The target is a lipoprotein from unclassified Agarivorans.

Target sequence: MFSVKNNIVWLAVLLGVTACNSDKPLTDQNYTLHSSYSIENLSNYPFSLSITLNQQVITLGASPFSGTIAPGERRSLLEFVDIANANNPPSASFEQLTIQADLGDGMRTVYQQVTDQDWQHTISSNSKENYLLTLVDADLAL

Starting minibinder sequence: MSLRERFLRAAALAMKAIDILKEELGLDTTVKPREVEKEKDYWTIEYEDDNGNEWIVNIYEFDEDDDDPIYADVYVNGEYYEVQVR

Here is the predicted structure of the unmutated complex.
Amino acid sequence: MFSVKNNIVWLAVLLGVTACNSDKPLTDQNYTLHSSYSIENLSNYPFSLSITLNQQVITLGASPFSGTIAPGERRSLLEFVDIANANNPPSASFEQLTIQADLGDGMRTVYQQVTDQDWQHTISSNSKENYLLTLVDADLAL
Amino acid sequence: MSLRERFLRAAALAMKAIDILKEELGLDTTVKPREVEKEKDYWTIEYEDDNGNEWIVNIYEFDEDDDDPIYADVYVNGEYYEVQVR
């Protein structure tokens, strides 16, 4: 019976109209996405870091870690908040991330091109994400 | 202008308001963001500073073609300040 299908279509249209009010969110909404980025140094060598942030991340009030990361140490490099559903992979947040280590023959760059596939992405809730880079001796081109 | 672009614009003004107010109050501190909320007509951005103080900044939506002054509502541990940012 076409009238029954039309009633279902009208119900879906009414629901679609009310559900399609996405262009007018009129209520108090928590938009927070907490993005964090960490390095775990599982090598035998200290890491010296050089970090430059994407300008949009600077605008959010974020500051990067500065210093060295000892063997066996896990360190938070950068944390900031953004709106929910933002896409913040490491390559979109770091303009430059350079890791240097002295493997016995002077300081060498052991990581430089931020490649998102190198980082383990963890989502611990709707509003929190972490990207972890883990480096072992074999990753340092020994 | 996308929602995220409007947010980034508001965040820039919020940081400017914080910097102005820090200098006015003689505070030597750095903030980091904690939360963001959007009301119908304004953004609320929450920060924490190095001393554990809570900063809450409200930035109203504005038209880029409008030359009117822009004011931020800034609350520092609940104490209100109005800061002109444009």

All structures and binding effects here are computed predictions, and none has been tested by experiment.

Q: What does E37R do on the binder's first strand, where the glutamate sits near the target's similarly charged D28?

A: Predicted binding is unchanged, and the starting design remains the incumbent. The arginine only grazes target D28, Q29 and N30. It forms no salt bridge, and relieving the repulsion alone seems to be worth little.

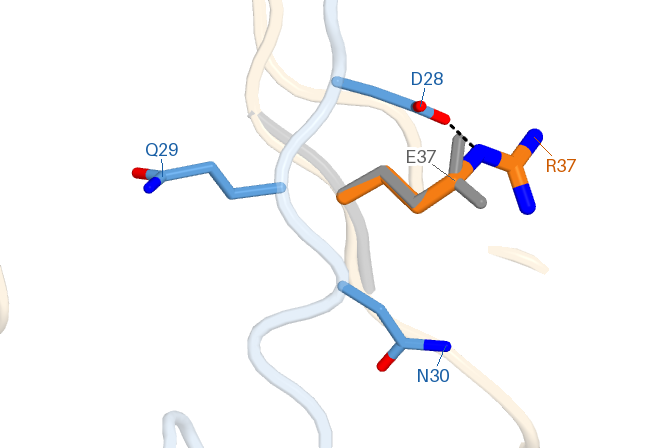
E37R near target D28, Q29 and N30, with the old side chain in gray, the new one in orange and target residues in blue. Here and below, any dashes link polar atoms that lie close in one sampled model; a bond that most other predictions lack is treated as absent in the text.

Q: What if E37R is paired with K38L, replacing a neighboring lysine that rests against target Y31?

A: Predicted affinity is about the same, so neither substitution is kept. The binder shifts, with R37 meeting target T27, while L38 retains the Y31 contact and forms a backbone hydrogen bond with target Q29. These new contacts bring no evident net gain.

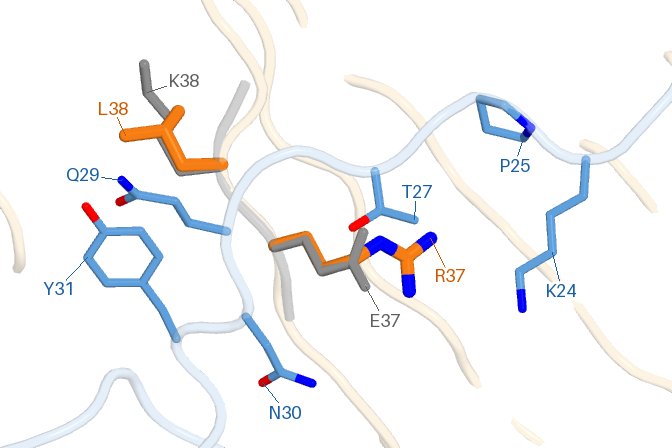
E37R and K38L beside target T27, Q29, N30 and Y31.

Q: How does F7N fare in the binder's first helix, where the phenylalanine lies against target L60, D82 and I83?

A: Predicted binding is sharply reduced, and the mutant is dropped. It has no reliable modeled placement on the target. A small, polar asparagine probably cannot replace an aromatic ring that covers the target's hydrophobic leucine and isoleucine.

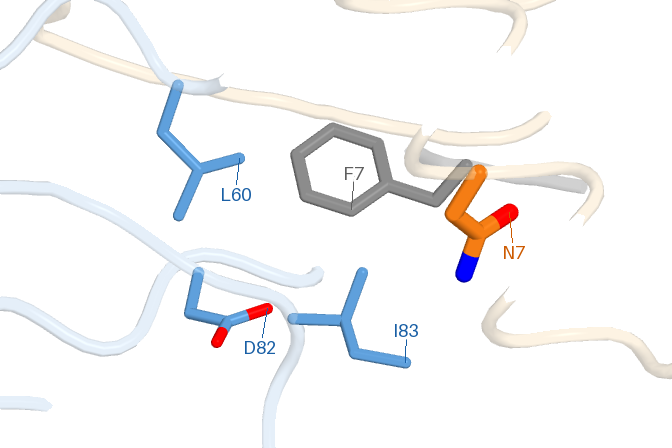
F7N with target L60, D82 and I83.

Q: What about R4M with L8I, on the same helix? Binder R4 hydrogen-bonds to target Q56, forms a salt bridge with D82 and touches I83, while binder L8 contacts target Q56 and L60.

A: The pair is computed to be unfavorable, and how the mutant would dock is uncertain. Methionine cannot supply arginine's salt bridge, and the beta-branched isoleucine suits a helix less well than leucine. Either could contribute.

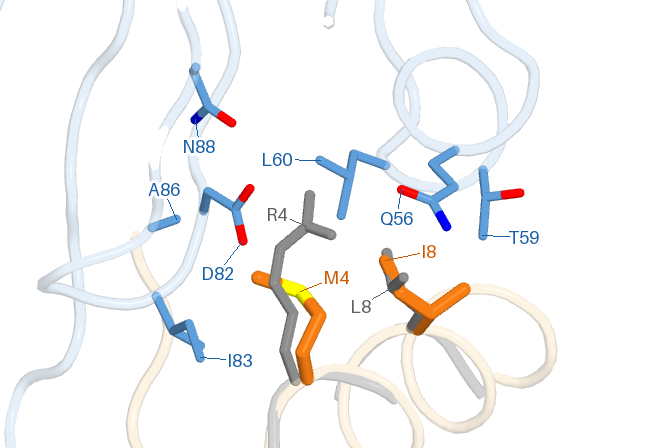
R4M and L8I facing target Q56, L60, D82 and I83.

Q: What happens with R4F and K38Q, which replace that same arginine and the binder lysine beside target Y31?

A: Predicted affinity is lower than the incumbent's, and no trustworthy bound arrangement emerges. Phenylalanine offers hydrophobic surface but no charge or hydrogen-bond donor for target D82 and Q56. That is a plausible cause, though K38Q may share the blame.

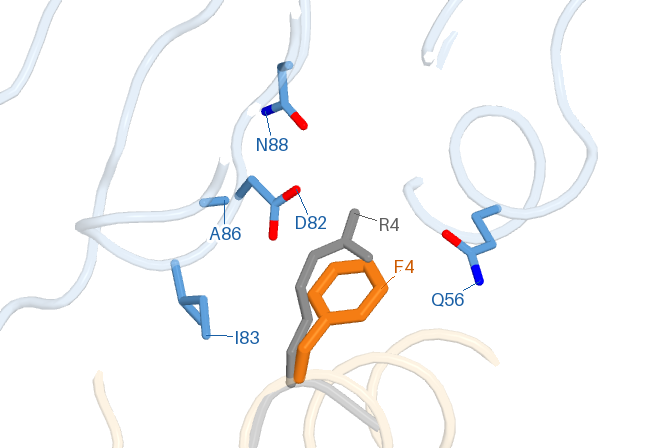
R4F with target Q56, D82, I83 and A86.

Q: How do R34H and E35R affect the first strand? Binder R34 only brushes target T32, H34 and V81, whereas binder E35 hydrogen-bonds to target N30 and T32.

A: The combination is computed to be neutral, and the incumbent stays. The binder's new histidine makes a hydrogen bond involving backbone with the target's H34, while R35 loses the glutamate's bonds. Gain and loss may cancel, or both may be minor.

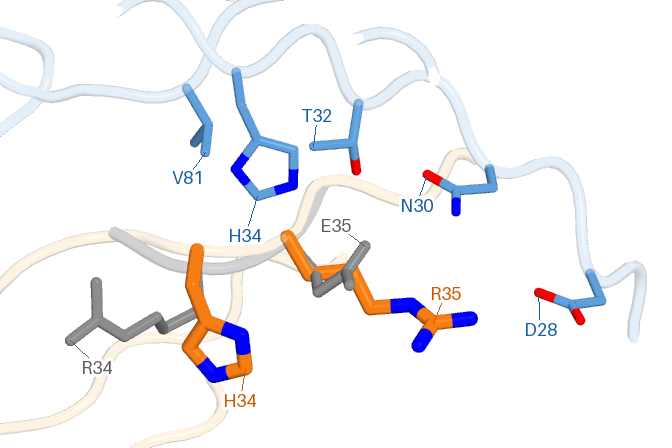
R34H and E35R near target N30, T32, H34 and V81.

Q: What comes of R4Y with P33V? The arginine engages target Q56, D82 and I83, and the first-strand proline sits against target G61 and V81.

A: Predicted binding is reduced, with the mutant's position too uncertain for contacts to be read. Tyrosine can donate a hydrogen bond but, like methionine and phenylalanine, has no positive charge for target D82. The pattern implicates the loss of R4, although each of these mutants carries a second substitution.

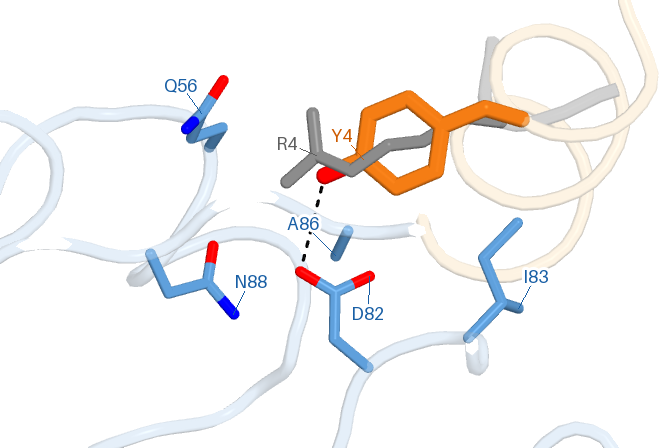
R4Y among target Q56, D82, I83 and N88.

Q: What does K38S do alone, putting a short polar side chain in place of the lysine that leans on target Y31?

A: Predicted affinity is higher, and this mutant becomes the incumbent. The binder settles into a shifted position where S38 touches target L26 and Y31, hydrogen-bonds to the backbone of T27 and pairs backbone to backbone with Q29. Elsewhere, binder R6 gains a hydrogen bond to the backbone of target K24, and binder P33 and V36 pick up target F80 and V81, respectively.

The earlier leucine also made the Q29 bond, without a net benefit. Serine's advantage may therefore lie in its small size and hydroxyl group, which could let this target loop nestle against the strand.

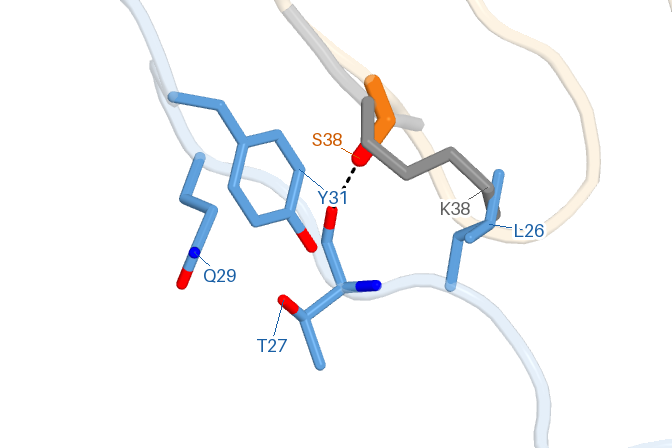
K38S beside target L26, T27, Q29 and Y31.

Q: With S38 in place, what is the effect of E35D and Y75S? Binder E35 now hydrogen-bonds to target N30, and Y75, on the binder's fourth strand, has no consistent contact with the target.

A: Predicted binding is essentially unchanged, so neither is adopted. D35 bonds to both target N30 and T32, S75 stays out of contact, and binder V36 loses touch with target V81. The shorter acid appears to be an adequate stand-in.

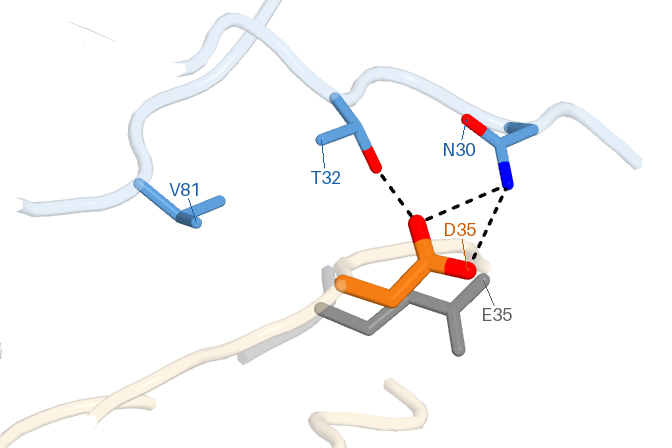
E35D with target N30, T32 and V81.

Q: What about R34Y with Y60L? Binder R34 skims target T32 and V81, while Y60, on the binder's third strand, makes no lasting target contact.

A: This mutant is computed to be unfavorable. Y34 skims the same residues, binder L60 remains off the interface, and binder R6 gains contact with target L26. The contacts do not explain the decline, which might originate within the binder's own fold.

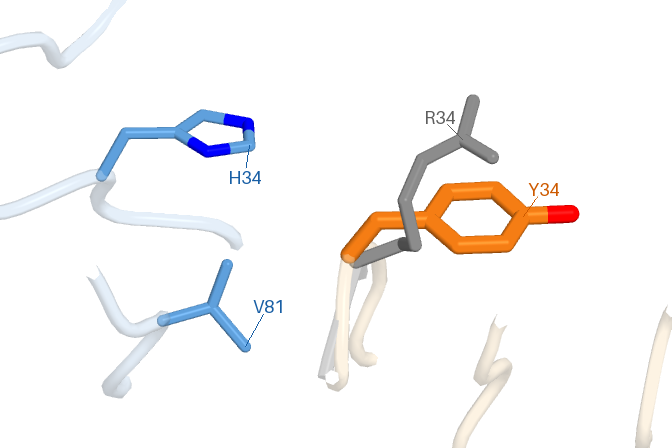
R34Y near target H34 and V81.

Q: How do E35A and S38Y fare, replacing the glutamate bonded to target N30 and the serine that engages target L26, T27, Q29 and Y31?

A: Predicted affinity is lower. The binder moves, Y38 keeps only target Y31, and A35 makes just glancing contact with target T32 and V81. Binder V36 loses its backbone pairing with Y31 and its contact with V81, and binder R6 loses its bond to target K24. The bulky tyrosine probably disrupts the close fit against the loop, although E35A may contribute.

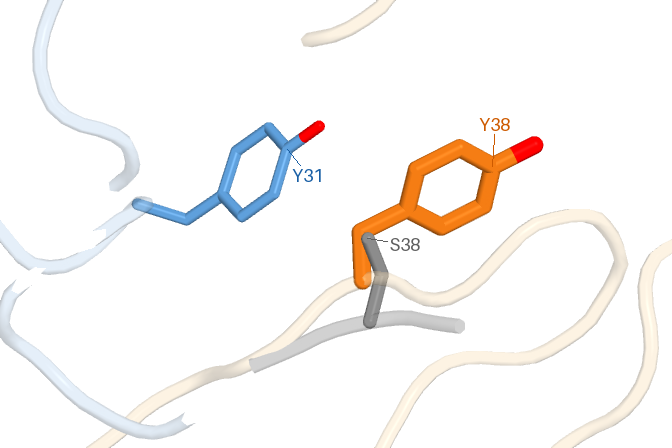
S38Y next to target Y31.

Q: What follows from V36N and E37T? Binder V36 makes backbone hydrogen bonds with target Y31 and T32 and rests on V81, while binder E37 lies against target N30.

A: The pair is computed to be strongly unfavorable. The backbone bonds survive and T37 still touches N30, but N36 trades the V81 contact for a hydrogen bond to the backbone of target D82. Burying a polar amide in hydrophobic surroundings probably costs more than that bond repays, though the effect of E37T is not isolated.

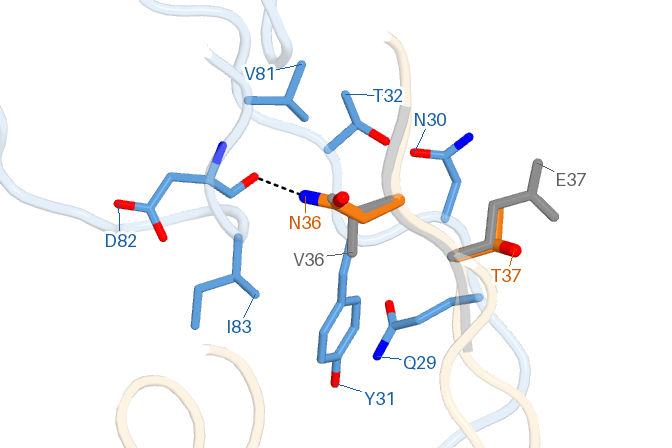
V36N and E37T with target N30, Y31, T32, V81 and D82.

Q: And V36I, which adds a carbon to that same valine beside target Y31, T32 and V81?

A: Predicted affinity holds about level, so the incumbent keeps its valine. Isoleucine preserves the backbone bonds and reaches target Y31, V81, D82 and I83. The site seems to accommodate a slightly larger hydrophobic group without rewarding the extra contact.

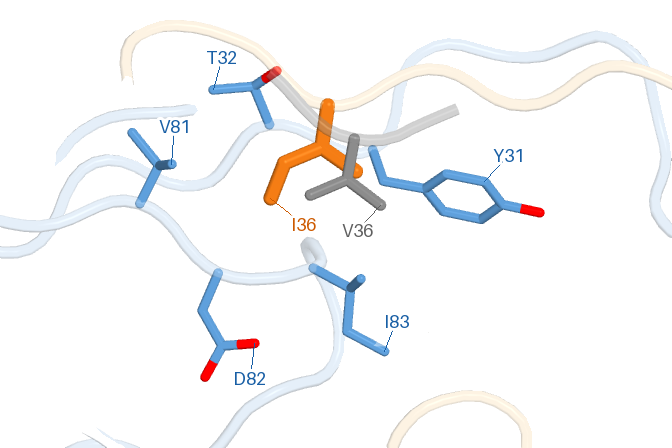
V36I among target Y31, T32, V81, D82 and I83.

Q: What does V31T do earlier in the first strand, where the valine makes only faint contact with target G61?

A: Predicted binding is unchanged, and the substitution is not retained. Threonine has much the same shape and just as little contact with G61. Added polarity probably matters little at the fringe of the interface.

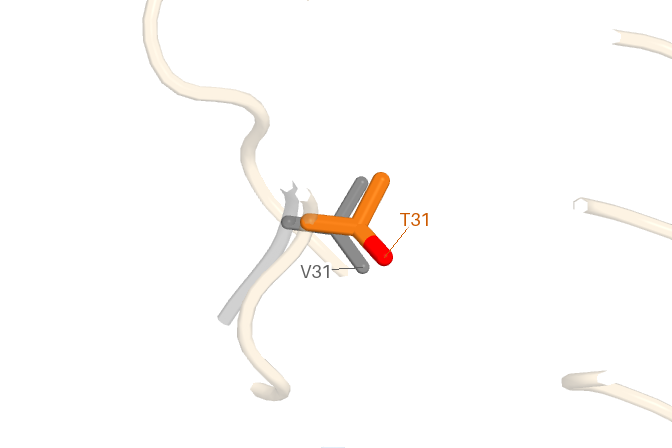
V31T, with no target residue near enough to be drawn.

Q: What happens when A12V is combined with E61D? A12, in the binder's first helix, lightly brushes target T59, and E61, in a binder loop, rests against target L26.

A: Predicted binding is reduced. V12 sits more firmly on T59 and D61 still touches L26, but binder D63 comes near the similarly charged target D23, and binder P33 loses target F80. Repulsion and lost packing could both play a part, though this mutant cannot separate its two substitutions.

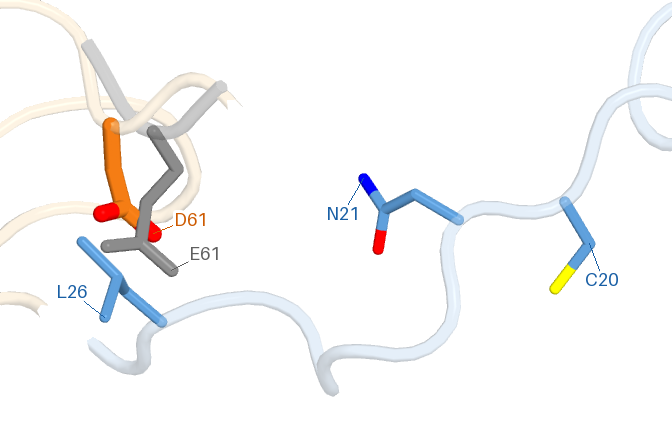
E61D near target C20, N21 and L26.

Q: What does E61D do by itself, shortening the side chain that meets target L26?

A: Predicted affinity is lower, so E61D is costly even without A12V. D61 keeps the L26 contact and adds a backbone hydrogen bond with target N21. Binder I20 also meets target F2, and binder L21 and E24 meet target V4. These gains leave the result unexplained, though glutamate's longer reach may fit better against L26.

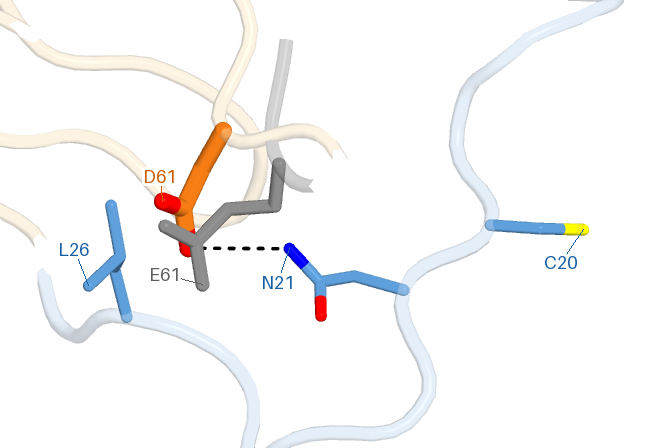
E61D alone, with target C20, N21 and L26.

Q: How does the first helix respond to R4F with F7I? The arginine engages target Q56, D82 and I83, and the original phenylalanine covers target L60, D82 and I83.

A: Predicted binding is greatly reduced, and the mutant cannot be placed on the target with any certainty. Both new residues are hydrophobic, which suggests that this patch needs more than oily surface. Losing the charge at position 4 and the ring's shape at position 7 is the likely problem.

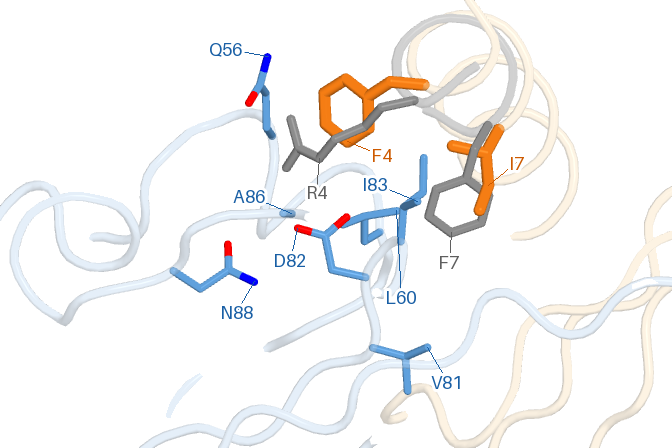
R4F and F7I facing target Q56, L60, D82 and I83.

Q: What is the effect of M15R with P33A? The first-helix methionine lies against target G61, and the first-strand proline now contacts target F80 and V81.

A: Predicted binding is improved, and both substitutions join the incumbent. R15 still rests on G61 and A33 keeps V81 but not F80, while binder V36 loses its V81 contact. The contacts offer no clear explanation. Arginine may suit a partly exposed site, or removing proline may relax the strand, but neither substitution can be credited alone.

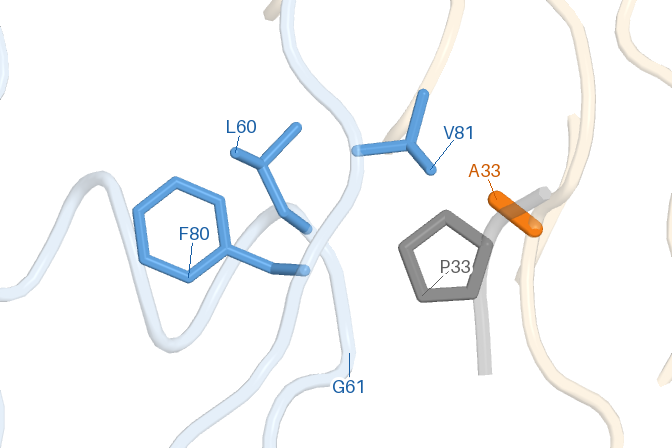
P33A near target L60, G61, F80 and V81.

The best design overall carries M15R, P33A and K38S. Its predicted binding is greatly improved over the start, and its interface is modeled with confidence.

Final sequence: MSLRERFLRAAALARKAIDILKEELGLDTTVKAREVESEKDYWTIEYEDDNGNEWIVNIYEFDEDDDDPIYADVYVNGEYYEVQVR

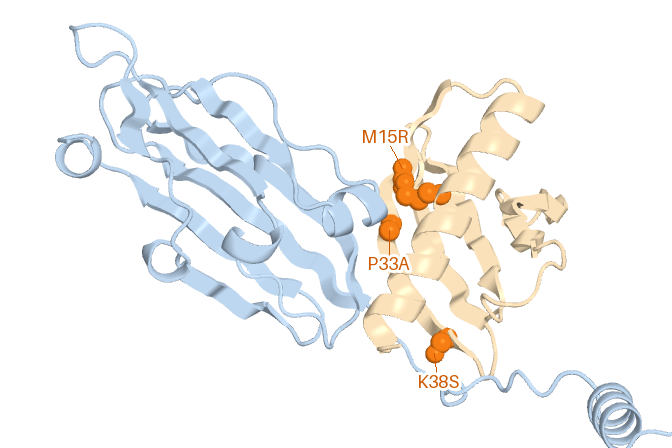
The final complex, with the target in pale blue, the binder in pale orange and side chains that differ from the start as orange spheres.

The predictions favor a binder that holds this target with a helix and a strand. On the helix, they favor an aromatic F7 over target L60 and I83, and a positive R4 that reaches target D82 and Q56, with binder L3 and L8 packing alongside. Every mutant that replaces R4 or F7 has lower predicted affinity, though only F7 is changed in isolation.

On the strand, the models favor backbone pairing with target Q29 and Y31, a hydrophobic valine or isoleucine at binder position 36, and a small, polar serine at 38 against the target loop around L26 and T27. Binder R15 and A33 are favored as a pair, and glutamate is preferred to aspartate at binder position 61. Binder positions 31, 35 and 37 tolerate some variation.

The predictions argue against removing the charge at 4 or the ring at 7 and, with less certainty because the substitutions come in pairs, against a polar side chain at 36 or a bulky aromatic one at 38.